Side-chain changes in a minibinder against an Acidovorax HD domain-containing protein

The binder covered a surface of helix and loop on the HD domain-containing protein from Acidovorax, where aromatic side chains lay beside charged ones. It was a 73-residue minibinder that met this surface through its third and fourth helices and the loop between them. All structures were predicted, and every effect on binding was computed from those models rather than measured.

Target sequence: PHAVALALWYHDAIYWPWSKHNEERSADWASRFILGQGLPPTLAQTVHQHILDTRHTPGPLTGDAQWVVDIDLSILGQSDAVYRQFERNVRREYFFVRWPRYVAGRSAVLQGFLDRPRIYGTELFYQRYEAQARTNLSHALEALREGRLYG

Starting binder sequence: SAFREFNERKLERLLAGEPLPALREMIAEARRTGQAEELVEYARDELSEPIKKLDITDEELNEIGEEFYELFQ

Predicted starting complex, target first:
């Protein structure tokens, strides 16, 4: 019975490690990011409220839902140094997961992103982050397959 | 609850610079009281951010993972 609870925790935690920590913090970041791009303040407000109201419920991939998903995935497309720290943080966040199980689960998640035709749905995030995200994910996946953490 | 209060005291020690003893005591208490699932829940809710900043090695972290797994044996 406890093994089932651990497996569910492990499975759930690996799929959404970034967005689980603080809806308010994520909403604030998203608002500042949108405003920093010169996009309408009303869009920033709407996305902010959507994050606060709906944590992990992907709706139709239109309008504001697409922005929320892309913002949530923006960490994947950051510089090598930032992405490496993110991979270290993910491992630490799941410190209760044995290394072999972590490798298997994390590899599946990273491969899942790489298997998508597009990681980012909005044109802004696609043009800005897609190439770097694929590079980061490939490096991390390669490291895991060699029994190493990319961080 | 008594288990939550125990873990809150250990979290204080973890933040004060004694992460390995604190984590091991949390695991030991969960084993003693049969509260492995409650520890998983606590760790997900309260330890996910602090653990990122701890001055411990990856090898030490992996050891804690093995010790936690043993709760489910």
């Amino acid at each position: 019975p406890h093994a089932v609870a651990l497996a569910l925790w492990y499975h759930d935690a690996i799929y959404w490690p970034w967005s689980k920590h603080n809806e308010e913090r994520s909403a604030d970041w998203a608002s500042r990011f949108i405003l920093g791009q010169g996009l309408p303040p009303t869009l920033a407000q709407t996305v902010h409220q959507h994050i606060l109201d709906t944590r992990h419920t992907p709706g139709p991939l239109t309008g504001d839902a697409q922005w929320v998903v892309d913002i949530d995935l923006s960490i994947l497309g950051q510089s090598d140094a930032v992405y490496r720290q993110f991979e270290r943080n993910v491992r630490r966040e799941y410190f209760f997961v044995r290394w072999p199980r972590y490798v298997a689960g994390r590899s599946a998640v990273l491969q899942g992103f790489l298997d998508r035709p597009r990681i980012y749905g909005t044109e802004l995030f696609y043009q800005r982050y897609e190439a770097q995200a694929r590079t980061n994910l490939s490096h991390a996946l390669e490291a895991l397959r060699e029994g190493r953490l990319y961080g | 609850s008594a288990f939550r209060e125990f873990n809150e005291r250990k979290l204080e020690r973890l933040l004060a610079g004694e992460p390995l003893p604190a984590l091991r005591e949390m695991i030991a208490e969960a084993r003693r009281t049969g509260q492995a699932e409650e520890l998983v829940e606590y760790a997900r809710d309260e330890l996910s951010e602090p653990i990122k900043k701890l001055d411990i090695t990856d090898e030490e972290l992996n050891e804690i993972g093995e010790e936690f797994y043993e709760l489910f044996q």

In the starting model, the covered surface included the target's Asn89, Arg91, Arg92 and Glu93 in a helix, Phe95, Phe96 and Arg98 in the following loop, and several residues near its N-terminus. Each design was compared with the baseline, meaning the best sequence up to that point, which was initially the starting binder. All changes were made in the binder.

1. F68H was predicted to diminish binding sharply. Phe68, in the binder's fourth helix, had rested against the target's Phe96, whereas with histidine the complex could not be modelled reliably. Histidine keeps a flat ring but is smaller and more polar, which probably made it a poor partner for a nonpolar phenyl group. The baseline kept Phe68.

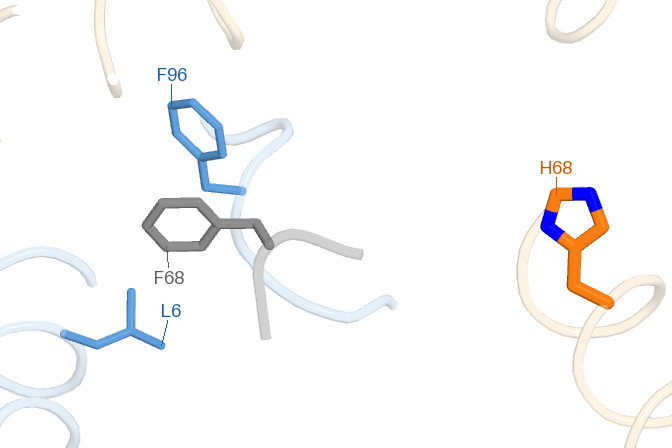
F68H laid onto the baseline pose near the target's Leu6 and Phe96, with the old side chain in gray, the new one in orange and target residues in blue. Only one of the repeated predictions is pictured each time, with dashes for its possible hydrogen bonds; the text goes by what most predictions agree on, which may be fewer bonds.

2. L61G scored far below the baseline and was dropped. Leu61, also in the fourth helix, had lain against the target's Arg92 and Phe95. The glycine variant found no dependable placement. Glycine has no side chain to cover an aromatic ring or the hydrocarbon stem of an arginine, and it tends to destabilize helices, so either effect could have contributed.

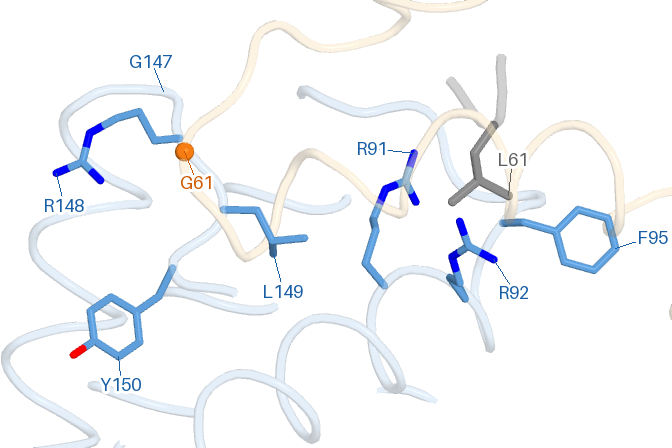
L61G superimposed on the baseline pose, with target residues including Arg91, Arg92 and Phe95.

3. With E66Q, computed binding went down steeply. The binder's Glu66, in the fourth helix, had contacted the target's Arg98 and formed a salt bridge with it, and the variant's position on the target was uncertain. Glutamine is nearly the same size as glutamate and can still form hydrogen bonds, so the missing negative charge was the likeliest cause. Glu66 was retained.

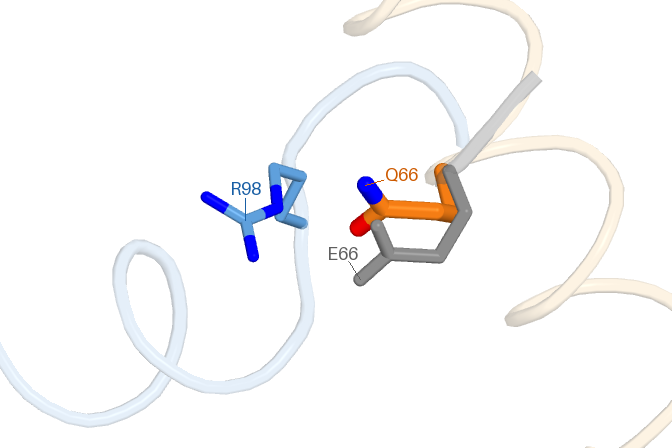
E66Q overlaid on the baseline pose beside the target's Arg98.

4. F68L was expected to reduce affinity, by a clear margin though not a drastic one. No trustworthy model showed what replaced the contact between the binder's Phe68 and the target's Phe96. Leucine is nonpolar but lacks a broad ring face. Its milder loss compared with histidine suggested that hydrophobicity supplied part of what this position needed and that phenylalanine's size and shape supplied the rest. The baseline was unchanged.

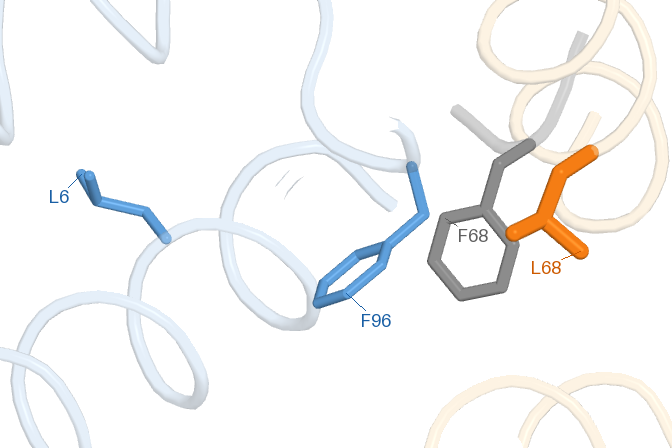
F68L with the target's Leu6 and Phe96.

5. The modelled interface deteriorated greatly with K52Y, which was not kept. Lys52, in the binder's third helix, had lain along the target's Asn89 and Glu93. With tyrosine, the prediction did not settle on a convincing arrangement. A flexible, positively charged chain plausibly suited this polar, partly acidic patch better than a bulky, neutral ring.

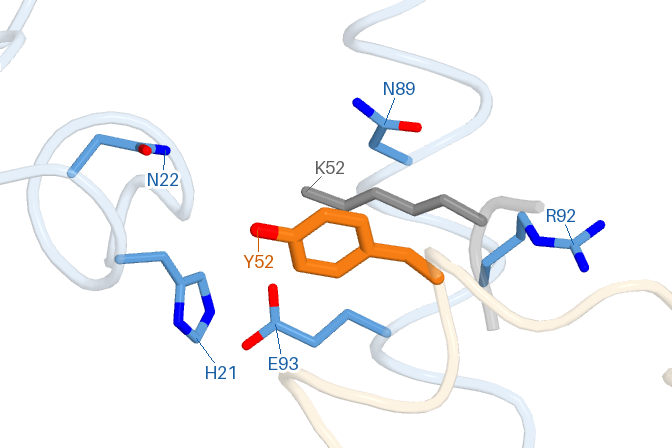
K52Y among target residues including Asn89, Arg92 and Glu93.

6. I51M scored well below the baseline, a large loss. Ile51, in the third helix, had fitted against the target's Arg92 and Phe95 and made a backbone hydrogen bond to Arg92. The methionine complex was too uncertain to interpret. Methionine is also hydrophobic, but it is longer, unbranched and more flexible, and it may not have reproduced isoleucine's compact fit. Ile51 stayed.

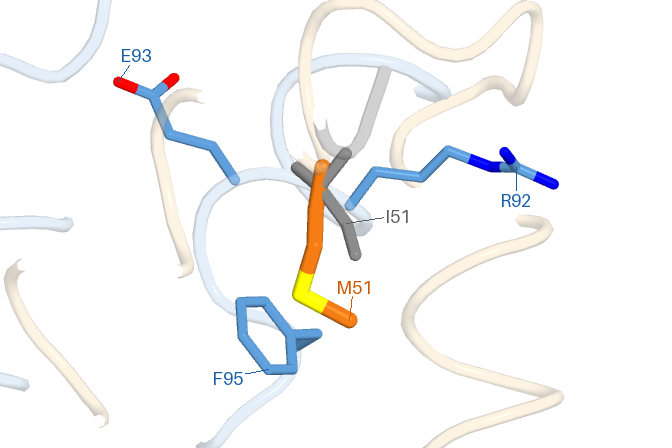
I51M placed on the baseline pose near the target's Arg92, Glu93 and Phe95.

7. I51V was also predicted to diminish binding severely and was discarded. Valine keeps isoleucine's branch next to the backbone and is only one carbon smaller, yet the binder no longer held a reliable position against the target's Arg92 and Phe95. Taken with the methionine result, this implied that position 51 depended on both the reach and the shape of its side chain.

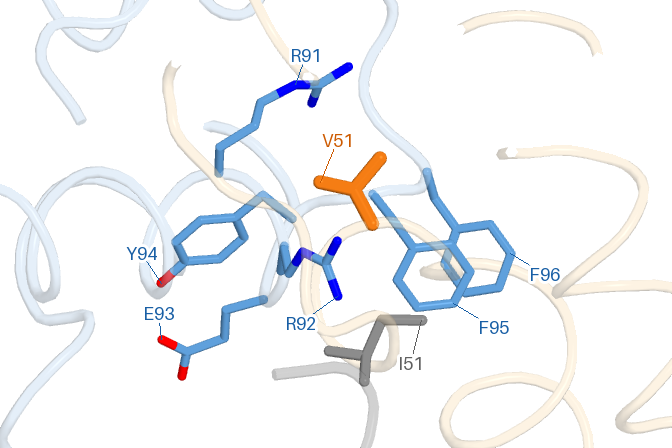
I51V superimposed on the baseline pose beside the target's stretch from Arg91 to Phe96.

8. Computed binding went down by a wide margin with Y69L. Tyr69, in the binder's fourth helix, had leaned on the target's Arg98, and the leucine variant could not be placed with any certainty. An aromatic ring can lie along an arginine and attract its positive charge in a way that leucine cannot, which may explain the loss. Tyrosine remained in the baseline.

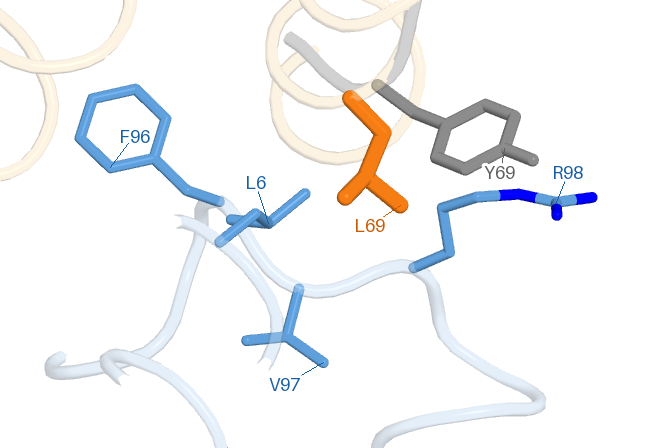
Y69L laid onto the baseline pose with the target's Leu6, Phe96, Val97 and Arg98.

9. F72H was expected to reduce affinity greatly and was set aside. Phe72, near the end of the binder's fourth helix, had touched the target's His2 and Leu6. Histidine gave no credible model of the complex. As at position 68, a smaller and more polar ring was probably less able to cover nonpolar surface, although an effect on the binder's own packing could not be excluded.

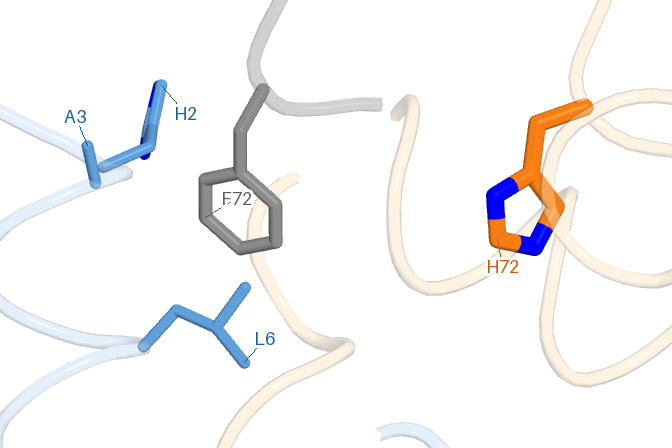
F72H overlaid on the baseline pose near the target's His2, Ala3 and Leu6.

10. L61F left the modelled interface much worse. The contacts of the binder's Leu61 with the target's Arg92 and Phe95 had no dependable counterpart in the variant. Phenylalanine preserved hydrophobicity but may have been too large or too rigid for the space. Since glycine had also scored poorly, the position appeared to favor a side chain of intermediate size, and the baseline kept leucine.

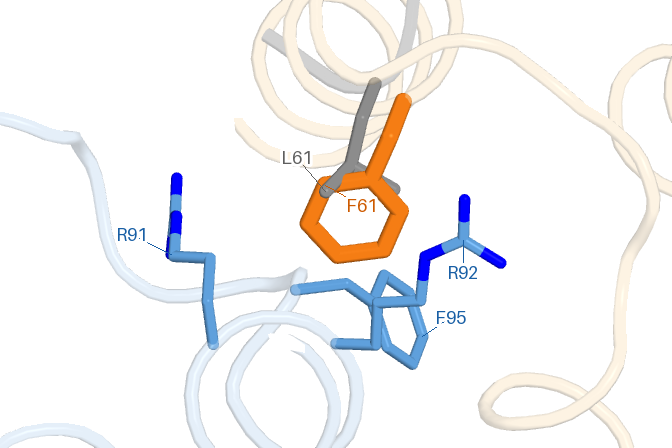
L61F with the target's Arg91, Arg92 and Phe95.

11. L54E scored far below the baseline and was not adopted. Leu54, in the loop between the binder's third and fourth helices, had made a backbone hydrogen bond to the target's Arg92. The variant's binding mode was unresolved. That bond alone did not explain the result, because glutamate has the same backbone and might even have attracted the arginine. The leucine may instead have helped to anchor the loop against the rest of the binder.

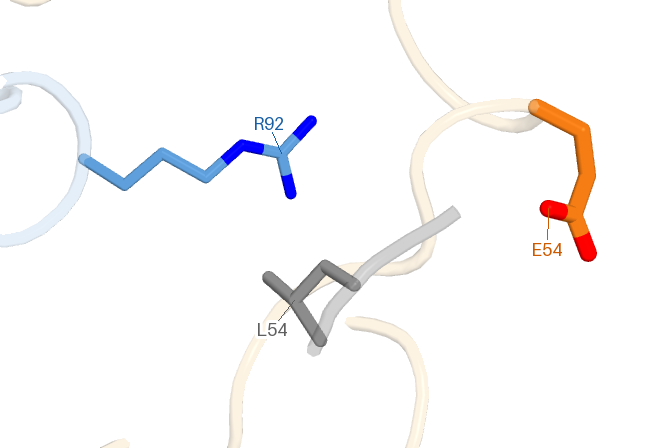
L54E placed on the baseline pose beside the target's Arg92.

12. E37L was predicted to boost binding and became the new baseline. Glu37, in the binder's third helix, had hydrogen-bonded to the target's His2 and touched His2 and Ala5, whereas Leu37 made no consistent contact with the target. The binder shifted as a whole. Its Val40 left the target's Trp9, and its Phe72 left Leu6. In exchange, the binder's Val40 and Arg44 both met Phe96, and its Asp58 formed a salt bridge with Arg92. The gain therefore seemed to come from a new placement, with giving up a polar contact near the target's N-terminus allowing a better fit around Phe96 and Arg92.

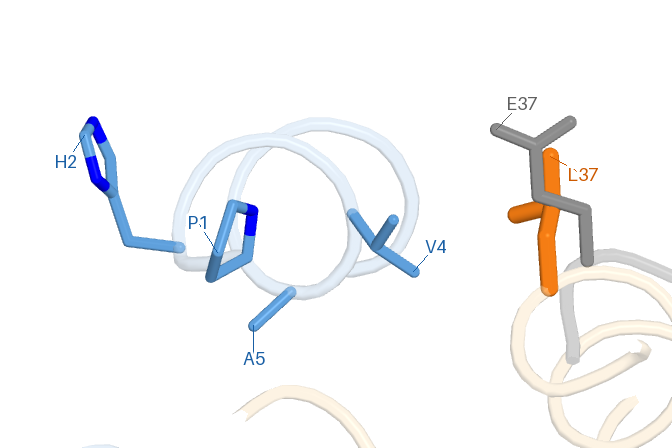
E37L with the target's Pro1, His2, Val4 and Ala5.

13. With E66M, the modelled interface deteriorated sharply relative to the new baseline. The binder's Glu66 had still been in contact with the target's Arg98 through a salt bridge, and methionine yielded no reliable complex. Methionine could in principle lie along the arginine's stem but cannot pair with its charge. Polar and nonpolar neutral replacements had now both scored poorly, supporting the inference that the charge mattered. Glu66 was kept.

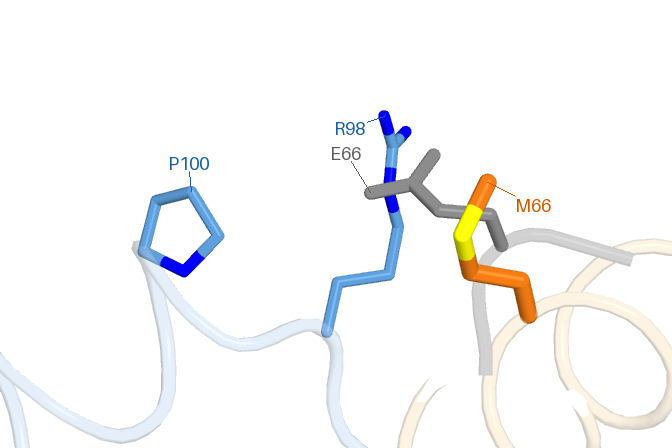
E66M near the target's Arg98 and Pro100.

14. L61I was expected to enhance affinity and was carried forward along with E37L. Like leucine, the binder's Ile61 lay against the target's Arg92 and Phe95, but it also reached Arg91. Meanwhile, the backbone hydrogen bonds from the binder's Ile51 and Leu54 to Arg92 were lost. Isoleucine has the same volume as leucine with its branch nearer the backbone, and the altered packing apparently outweighed those losses. This agreed with the preference for intermediate size inferred from glycine and phenylalanine.

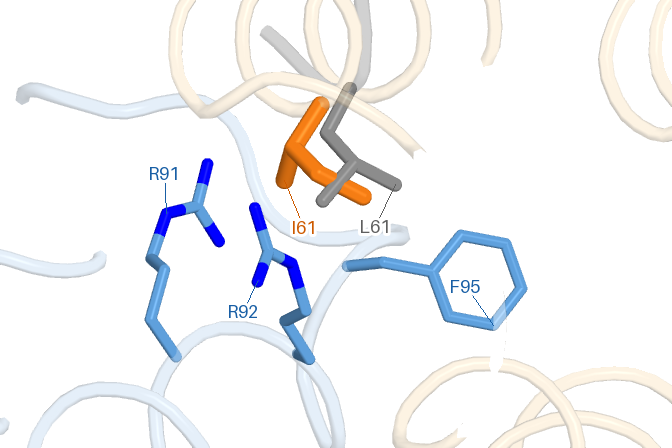
L61I with the target's Arg91, Arg92 and Phe95.

15. L37E sent computed binding far down. The change restored the binder's original glutamate while leaving Ile61 in place. Leu37 had made no lasting contact with the target, yet without it the complex could no longer be predicted with confidence. Direct contacts thus did not account for the loss, and position 37 more likely acted through the binder's placement or its own structure. Leu37 stayed in the baseline.

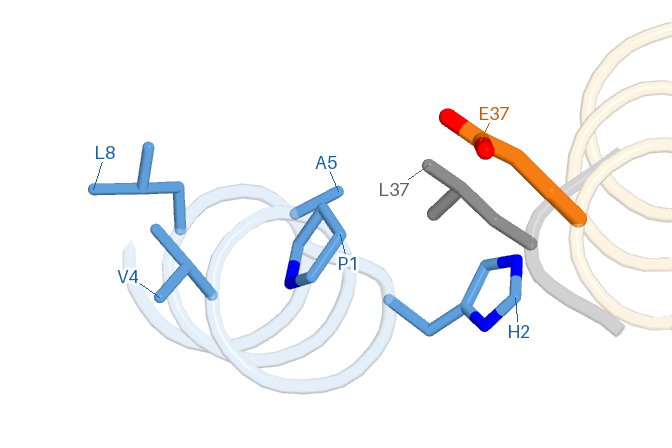
L37E near the target's Pro1, His2, Val4, Ala5 and Leu8.

16. I56L scored above the baseline and was accepted. Position 56, in the loop between the binder's third and fourth helices, made a backbone hydrogen bond to the target's Arg92 both before and after the change, so the contacts offered no explanation for the gain. Moving the side-chain branch may have helped the loop settle against the binder's own helices.

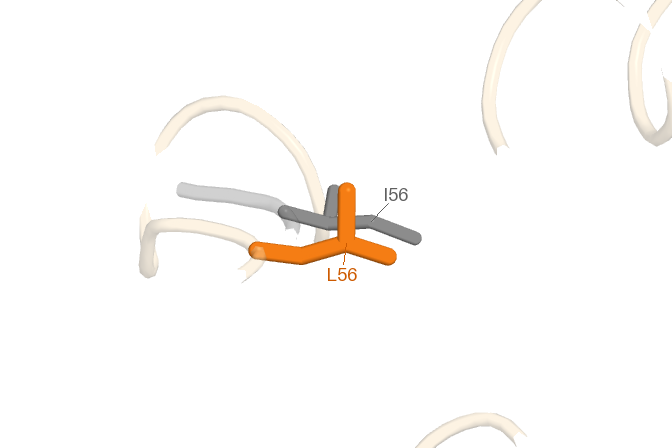
Close-up of I56L, with no target residue near enough to be drawn.

The best design overall carried E37L/I56L/L61I. It scored far above the starting binder, and its interface was predicted with confidence.

Final binder sequence: SAFREFNERKLERLLAGEPLPALREMIAEARRTGQALELVEYARDELSEPIKKLDLTDEEINEIGEEFYELFQ

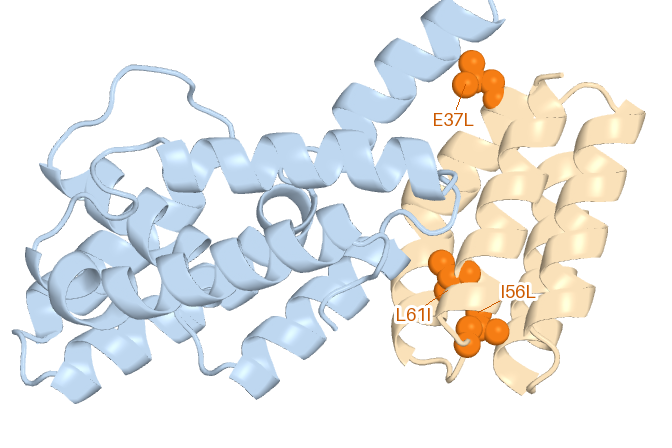
The whole final complex, with the target in pale blue, the binder in pale orange and the side chains changed by E37L/I56L/L61I as orange spheres.

The predictions favored a binder that enclosed the target's Phe95 and Phe96 in largely nonpolar side chains. In the final model, the binder's Leu23, Ala43, Leu47, Ile51, Ile61, Ile64 and Phe68 surrounded Phe95, and its Gly65 formed a hydrogen bond between the two backbones there. Its Val40, Ala43, Arg44 and Phe68 covered Phe96. Shape mattered as well as hydrophobicity: among the residues tried, isoleucine did best at positions 51 and 61, and phenylalanine at 68.

Around that center, the models favored complementary charges and hydrogen bonds. The binder's Glu66 paired with the target's Arg98, with aromatic Tyr69 alongside, while its Lys52 paired with Glu93, Asp58 with Arg92, and Asn62 with Arg91. The binder's Glu49 remained near the like-charged Glu93, a possible weakness that went untested. Leucine was preferred at binder positions 37, 54 and 56, and phenylalanine at 72, apparently for reasons beyond their final side-chain contacts with the target. The predictions argued against neutralizing position 66, placing a bulky neutral ring at 52, making the side chains at 51 or 61 longer or shorter, replacing the rings at 68, 69 or 72 with smaller groups, and putting glutamate at 37 or 54.